Side-chain replacements in a nanobody directed at an oxidoreductase domain

The site on this pyruvate/ketoisovalerate oxidoreductase catalytic domain-containing protein from Spirochaetota mixes aliphatic side chains with acidic and basic ones, spread over helices, strands and loops. A binder must cover nonpolar surface without leaving the neighboring polar groups buried and unpaired. All structures here are models, and every effect on binding is a prediction drawn from them.

Target sequence: MESKSVVLCGVGGQGIILASEIISEALFRHGYDVKKNEIHGMSQRGGSVLSFIRFGDKVYSPVVKLGEADIVMGFEELEMLRNVHYLKKDGHAVTTDIKIDPVPVILGSAEYPRDIPATLKKYTKNLCVLDIENALRAIGNVKAINVLVIGYLSHLLPEVKELTWKDAISEMVKPEFREMNLKAFDFGKQLACEFNPQ

Starting nanobody (VHH) sequence: EVQLVESGGGLVQPGGSLRLSCAASGGITISMHLGWFRQAPGKEREFVAAIHWYYGNTAYADSVKGRFTISADNSKNTAYLQMNSLKPEDTAVYYCAKITRGDSGDWGQGTLVTVSS

The two are predicted to dock like this:
């Protein structure tokens, strides 16, 4: 069995490490061998966060090379742009449209790039930009957005059953947030969305 | 369009502390950044601090680092500016604003802070 890989990218505070752990747990419960690795920027909060997951029948190394990833998941729009080069040709790019300005942008010494989705389309035909504004209104808590994105991911990994995802989520999140996160998963799965690539 | 209302301004002694509030209503978005700006008489408005409304990423002007702290309480739709170790040069009208990529953003009415003996 040939291994597959997922890259998660975003900004500290978006729950990317938890999302990576949930995905890894679901893949493990499904029966895959799973290896992961993480890279943090200089700051634990506000800095770049990058997580790599490799999985398959047998995985010997967690290393994901440039252009090798089957899926790149962006939780922040600029971080998605910075890391889309991990995506293999014909790979799937999934990104939120959330913007978290870097300090230089806030202070006015740099500009946030315009029309990042148009740029991302140059790297893949399989781009999905998730409409987080509507999702947030339905869910009511930004802390569940990472699980919402996992809900969409479930379409790209159809061999993993819905119950397996939900069991992993229930295990990994605090009991008081379980219902909210399961709702977010369902909402993200429904966002299958305007997913038909152009 | 976000409506912003500042409060908490007043007279304070040098070395003192003051906490400003900015109540937000209306068009709060997932990518919203909220900032504090100030304008002393005869001077241009200057940046003080900013926070990402939901994720809490912050930035500060050099003149206030270590003395001022910006925070947000989403359950109360309110951002705060905790101002410690105040100096006479901090005297200004303080404005809360939505930070936008364009030429303008939504602004509050301002609240006066006076640091004087």
């Amino acid at each position: 069995m040939e291994s597959k890989s997922v890259v998660l990218c975003g900004v500290g505070g978006q729950g990317i490490i938890l999302a990576s752990e949930i995905i890894s747990e679901a893949l493990f419960r499904h029966g895959y061998d799973v290896k992961k690795n993480e890279i943090h920027g200089m700051s634990q909060r506000g800095g770049s966060v990058l997580s790599f997951i490799r999985f398959g029948d047998k995985v010997y190394s967690p290393v994901v090379k440039l252009g090798e990833a089957d899926i790149v998941m962006g939780f922040e729009e600029l971080e998605m742009l910075r890391n889309v080069h991990y995506l293999k040709k014909d790979g799937h790019a999934v990104t939120t449209d959330i913007k978290i300005d870097p300090v230089p942008v806030i202070l006015g010494s740099a500009e946030y790039p315009r029309d990042i989705p148009a740029t991302l389309k140059k790297y893949t035909k399989n781009l999905c930009v998730l409409d987080i504004e509507n999702a947030l209104r339905a869910i009511g808590n930004v802390k569940a957005i990472n699980v919402l994105v996992i809900g969409y991911l479930s379409h790209l990994l159809p061999e993993v059953k819905e119950l397996t995802w939900k069991d992993a989520i229930s295990e990994m999140v605090k009991p008081e947030f379980r219902e909210m996160n399961l709702k977010a998963f369902d909402f993200g799965k429904q966002l299958a969305c305007e997913f038909n690539p152009q | 369009e976000v409506q912003l209302v500042e409060s908490g301004g007043g007279l304070v002694q040098p070395g003192g502390s003051l906490r400003l509030s900015c109540a937000a209503s209306g068009g709060i978005t997932i990518s919203m950044h909220l900032g504090w700006f100030r304008q002393a008489p005869g001077k241009e408005r200057e940046f003080v601090a900013a926070i990402h409304w939901y994720y809490g990423n912050t930035a500060y002007a050099d003149s206030v680092k270590g003395r001022f702290t910006i925070s947000a309480d989403n359950s109360k739709n309110t951002a705060y500016l905790q101002m410690n170790s105040l100096k006479p040069e901090d005297t200004a009208v303080y404005y809360c604003a939505k930070i936008t990529r364009g030429d303008s953003g939504d602004w509050g009415q301002g609240t006066l802070v006076t640091v004087s003996s």

Numbering is sequential along each chain and follows no antibody scheme. Replacements are always in the binder, and each variant is compared with the parent, the best design up to that point.

I30G/S31Y/N57R is predicted to destabilize the complex severely. The variant has no reliable pose, so only the parent's contacts can be read. In CDR1, I30 lies against target I98, I132, E133, L136 and V142, and S31 hydrogen-bonds to the target K99 backbone. N57 in CDR2 touches target I100. Glycine plausibly forfeits the nonpolar contact at position 30.

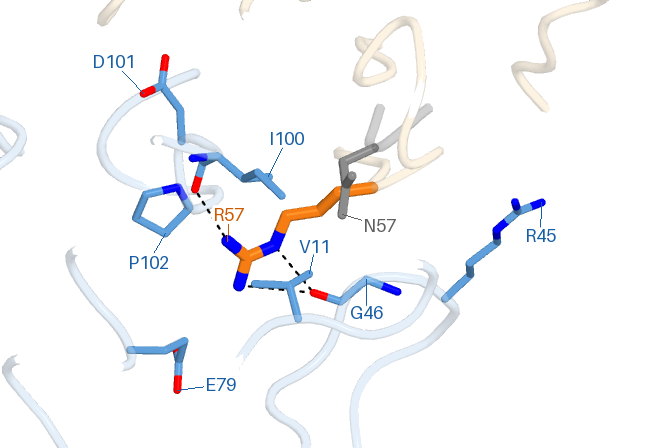
N57R near target R45, I100 and D101, with the old side chain gray, the new one orange and target residues blue. Each close-up shows one of several predicted models, with close polar atoms joined by dashes; some don't hold up in repeat predictions, and the text doesn't count them.

I30F/S31I/Y55R also underperforms by a wide margin in silico and gives no dependable pose. Isoleucine cannot make the side-chain hydrogen bond of S31, and arginine brings charge to a CDR2 position where Y55 rests on target Q14, I98, I100 and V142. Either could contribute.

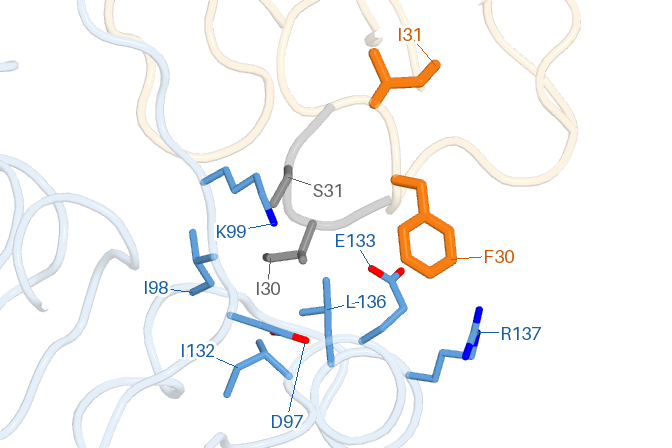
I30F/S31I laid onto the parent's pose, near target I98, K99, E133 and L136.

With A50G/Y55D/R101N, computed binding goes down sharply. Again the placement is uncertain. The variant gives up the Y55 ring, a faint contact of CDR2 A50 with target I106, and the salt bridge from CDR3 R101 to target D101. Aspartate seems poorly suited to the largely nonpolar surroundings of position 55.

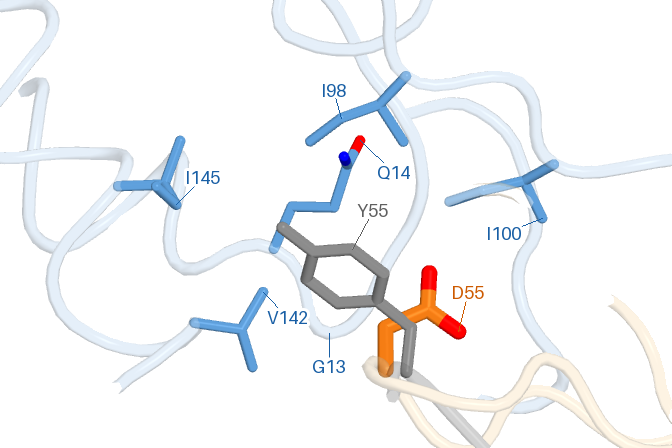
Y55D near target Q14, I98, I100 and V142.

T29N/A59S/R101P is disfavored by the calculation. Proline contacts target V105 and Y112 but cannot form the salt bridge. CDR1 N29 only grazes target E133, and CDR2 S59 loosens the contact that alanine made with target V103 and I106, a nonpolar surface with little to offer a hydroxyl.

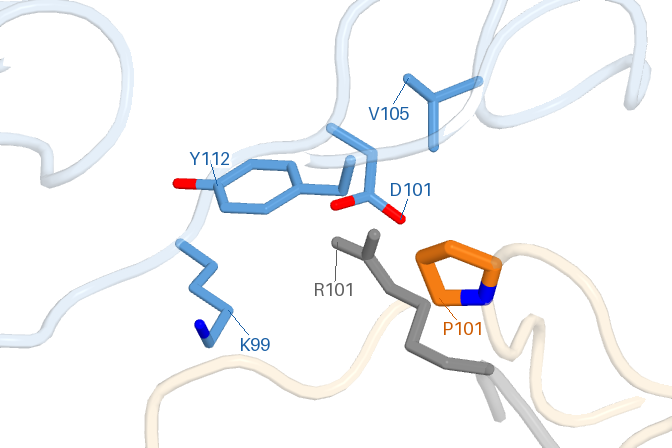
R101P near target D101, V105 and Y112.

T29N/S31R is predicted to be damaging. R31 still lies against target K99 but loses the backbone hydrogen bond. Binder I30 also loses packing against target E133 and V142, and the R101 salt bridge disappears, suggesting a disturbance that spreads beyond the replaced residues.

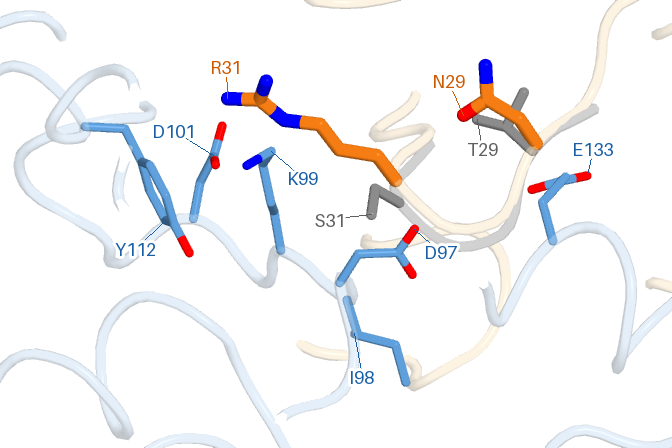
S31R/T29N near target D97, K99 and E133.

T29K/H33M/N57W underperforms the parent in silico. K29 stays against target E133, and W57 spreads from target I100 onto V11, G46, D101 and P102. However, CDR1 M33 lacks the histidine's hydrogen bond to the target D101 backbone, and CDR2 H52 loses its bond to the K99 backbone. The added surface apparently does not repay these polar losses.

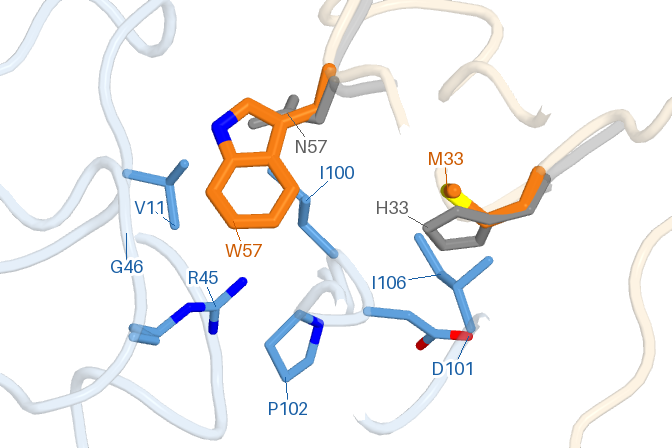
N57W/H33M near target V11, G46, I100, D101 and I106.

T29Y/S31N is predicted to stabilize the complex and becomes the parent. N31 keeps the hydrogen bond to the target K99 backbone, adds one to the D97 backbone and contacts I98. Y29 scarcely reaches target E133, and binder I30 withdraws from target I98 and V142. The amide's extra reach is the likelier source of the gain, although it is not tested alone.

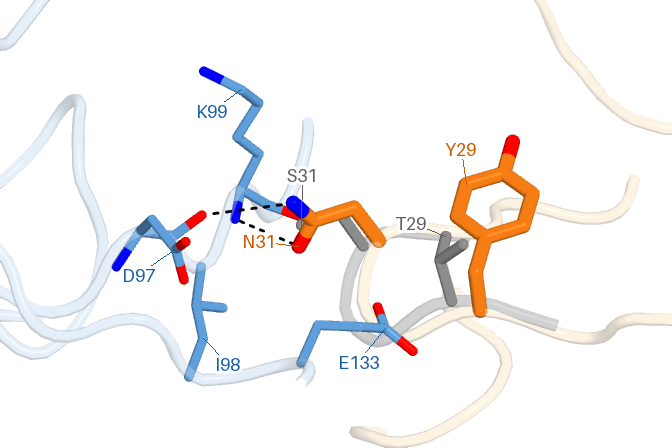
S31N/T29Y near target D97, I98, K99 and E133.

T58R/R101D leaves computed binding essentially unchanged and is not retained. CDR2 R58 trades a marginal contact with target V103 for proximity to target R45, while the new aspartate leaves target Y112 and sits near target D101. Both bring like charges together, so the contacts do not explain the tolerance, though R101 already lacks its salt bridge in this parent.

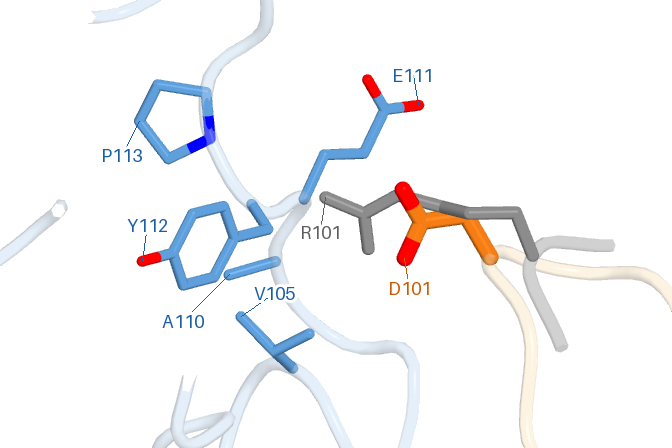
R101D near target V105, E111 and Y112.

Computed binding goes up with Y29T/D103R, which is carried forward. The restored T29 touches target E133 as lightly as tyrosine did. In CDR3, D103 had no stable contact, and R103 approaches the similarly charged target R114, which does not itself explain a gain. The benefit may be indirect: binder R101 now rests on target K99, and the backbones of binder R101 and G102 hydrogen-bond to target D101.

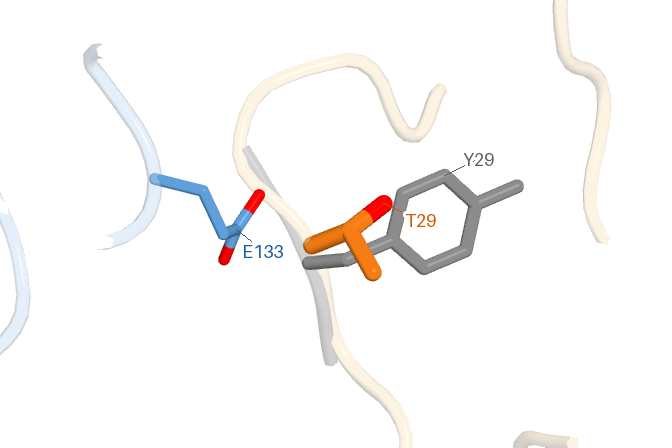
Y29T beside target E133.

I30Y/N31G is strongly disfavored by the calculation. Y30 reaches target I98 and V142 but loses I132 and the backbone hydrogen bond to E133, while CDR2 Y54 comes off target L136. G31 has no side chain to bond to the target D97 and K99 backbones. A bulkier residue at 30 does not appear to make up for these losses.

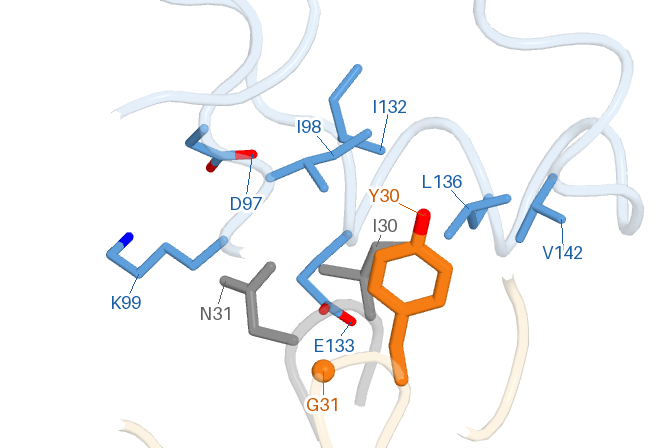
I30Y/N31G near target D97, K99, I132, E133 and L136.

A50F/I99L is predicted to be highly damaging. F50 contacts only target I106, as alanine already does in this parent, and CDR3 L99 loses the isoleucine's faint contacts with target D101 and I106. Binder H33 separates from target I100, A59 from I106 and R101 from K99, as if the ring were wedging the surfaces apart.

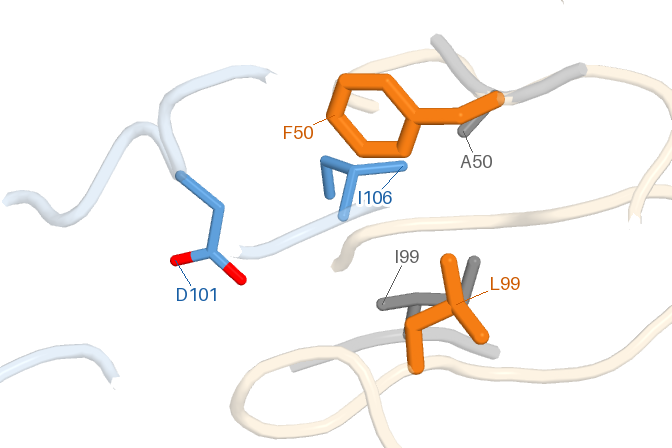
A50F/I99L near target D101 and I106.

For A50M/Y55Q/A59L, computed binding drops steeply. M50 finds no partner beyond target I106, and L59 extends to L107. Q55 keeps target I98 and I100 but gives up Q14 and V142, and binder R101 loses its backbone bond to target D101. Less coverage at 55 and crowding near target I106 are both plausible causes.

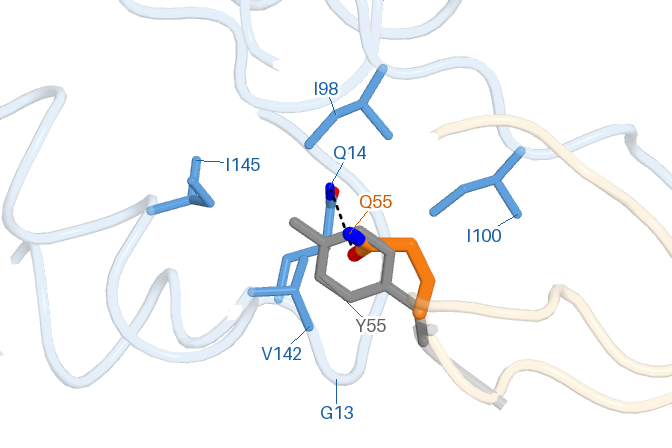
Y55Q near target Q14, I98, I100 and V142.

T29Y/A50L/R101Y markedly underperforms in silico. Y29 again just brushes target E133. Y101 lies against target K99, Y112 and R114 but lacks the backbone bond to D101. L50 adds no partner, and binder A59 loses target V103. The result fits a shortage of room at position 50, although the replacements cannot be separated.

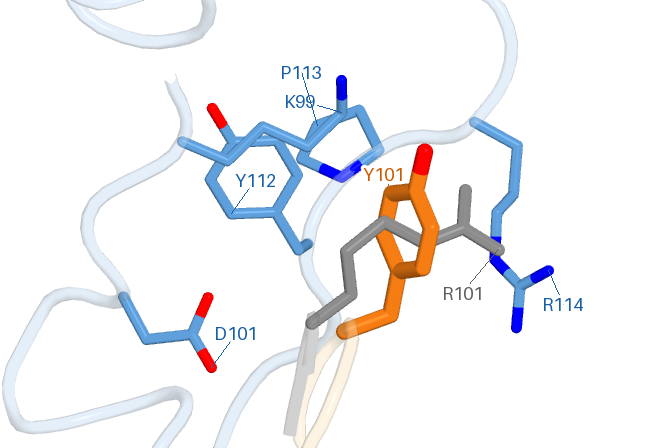
R101Y near target K99, D101, Y112 and R114.

I30A/Y55S is predicted to destabilize the complex greatly. A30 keeps its backbone hydrogen bond to target E133 but none of the side-chain packing, and S55 retains only target I100. Binder A59 also leaves target V103 and I106. These small side chains probably leave too much nonpolar surface uncovered.

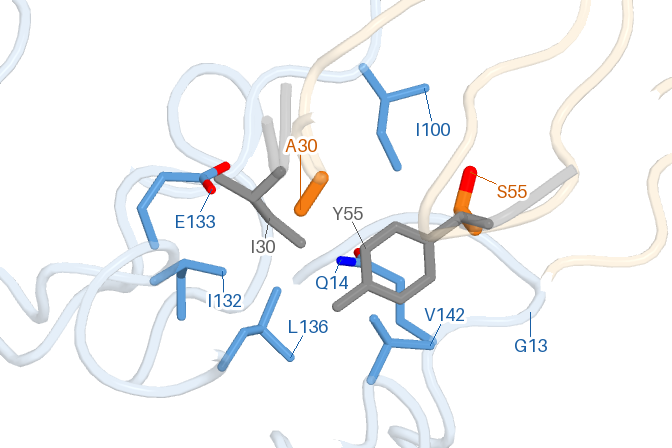
Y55S/I30A near target Q14, I100, I132, L136 and V142.

M32F/T100I/R101T outperforms the parent in silico and replaces it. Position 32 in CDR1 has no persistent target contact before or after, and position 100 in CDR3 still only grazes target D101. T101 preserves the contacts with target K99 and Y112 and the backbone bond to D101, while removing a positive charge near R114. Reduced repulsion is a reasonable explanation, but the other replacements may help by shaping the loops.

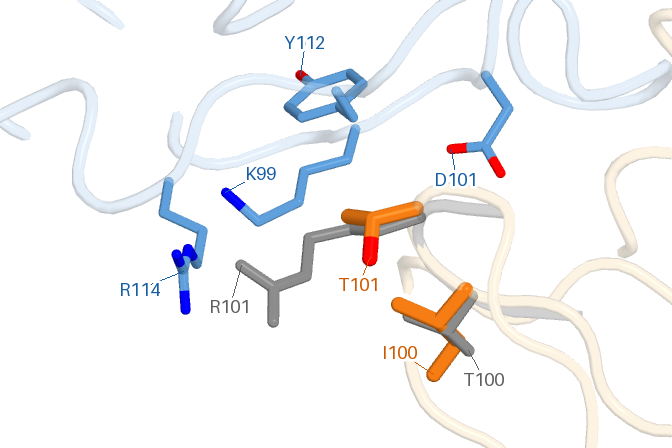
R101T/T100I near target K99, D101, Y112 and R114.

The calculation disfavors T29H/H33W. H29 contacts target E133 as threonine did. W33 gains target I106 and still hydrogen-bonds to D101, but no longer to its backbone. Binder A50 loses target I106, and T101 loses both K99 and its backbone bond to D101, suggesting that the larger ring displaces its neighbors.

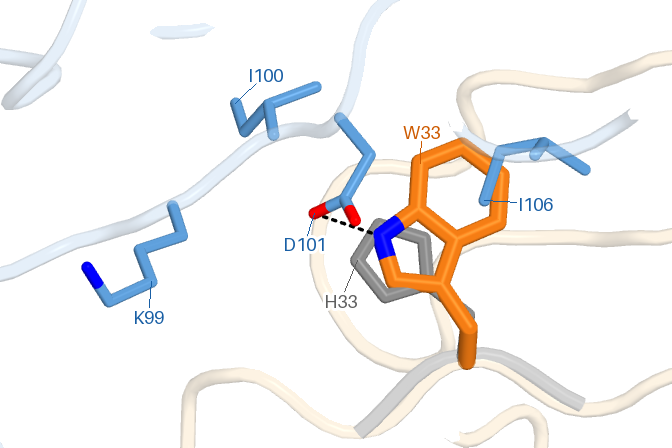
H33W near target K99, I100, D101 and I106.

Y55I/I100R/G102N is predicted to do severe damage to binding. I55 keeps the parent's backbone bond to target R45 and picks up G13, but loses I98 and V142. Neither R100 nor N102 holds a target contact, so the glycine's backbone bond to target D101 is gone. Hydrogen bonds from binder I30 and H33 also disappear. Nonpolar character alone may not suffice at 55, and 102 may need glycine's flexibility.

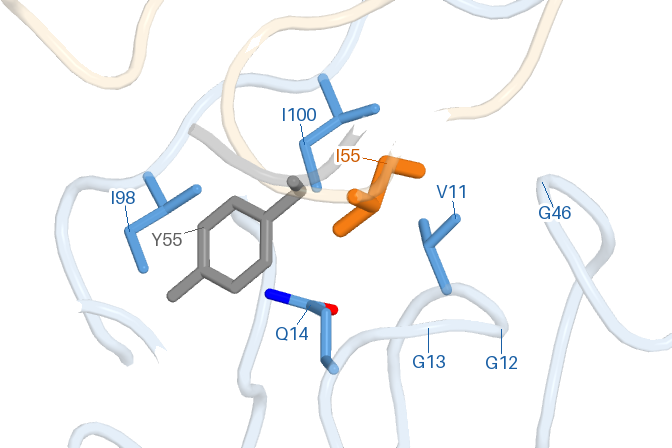
Y55I near target G13, Q14, I98 and I100.

The best design overall carries S31N/M32F/T100I/R101T/D103R, with T29 restored. It far outperforms the starting nanobody in silico, and its interface is modeled with confidence.

Final sequence: EVQLVESGGGLVQPGGSLRLSCAASGGITINFHLGWFRQAPGKEREFVAAIHWYYGNTAYADSVKGRFTISADNSKNTAYLQMNSLKPEDTAVYYCAKIITGRSGDWGQGTLVTVSS

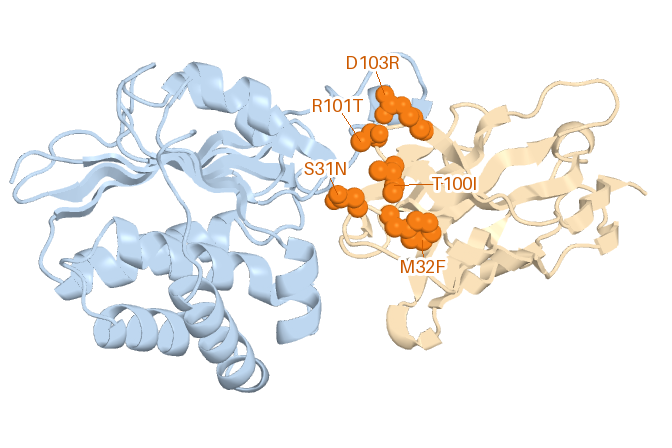
The final complex, with the target pale blue, the binder pale orange and side chains that differ from the start as orange spheres.

The predictions favor a binder that covers the target's nonpolar patches while hydrogen-bonding to its loop around K99 and D101. Binder I30 covers target I132 and L136, Y54 covers L136 and V142, and Y55 spans Q14, I98, I100 and V142. An aliphatic residue at 30 and a broad aromatic one at 55 appear to suit these sites. Binder F47, with small alanines at 50 and 59, meets the surface formed by target V103, I106 and L107.

The polar positions appear to need compact hydrogen-bonding side chains. Binder N31 and H52 bond to the target K99 backbone, H33 to the D101 backbone and N57 to the G12 backbone. The main chain of binder T101 and G102 engages target D101, and the starting salt bridge seems dispensable. R103 is retained despite the nearby target R114.

The calculations argue against replacing I30, H33 or Y55, enlarging A50, or removing the hydrogen bond at position 31. Because every variant combines replacements, these preferences are inferences from recurring patterns.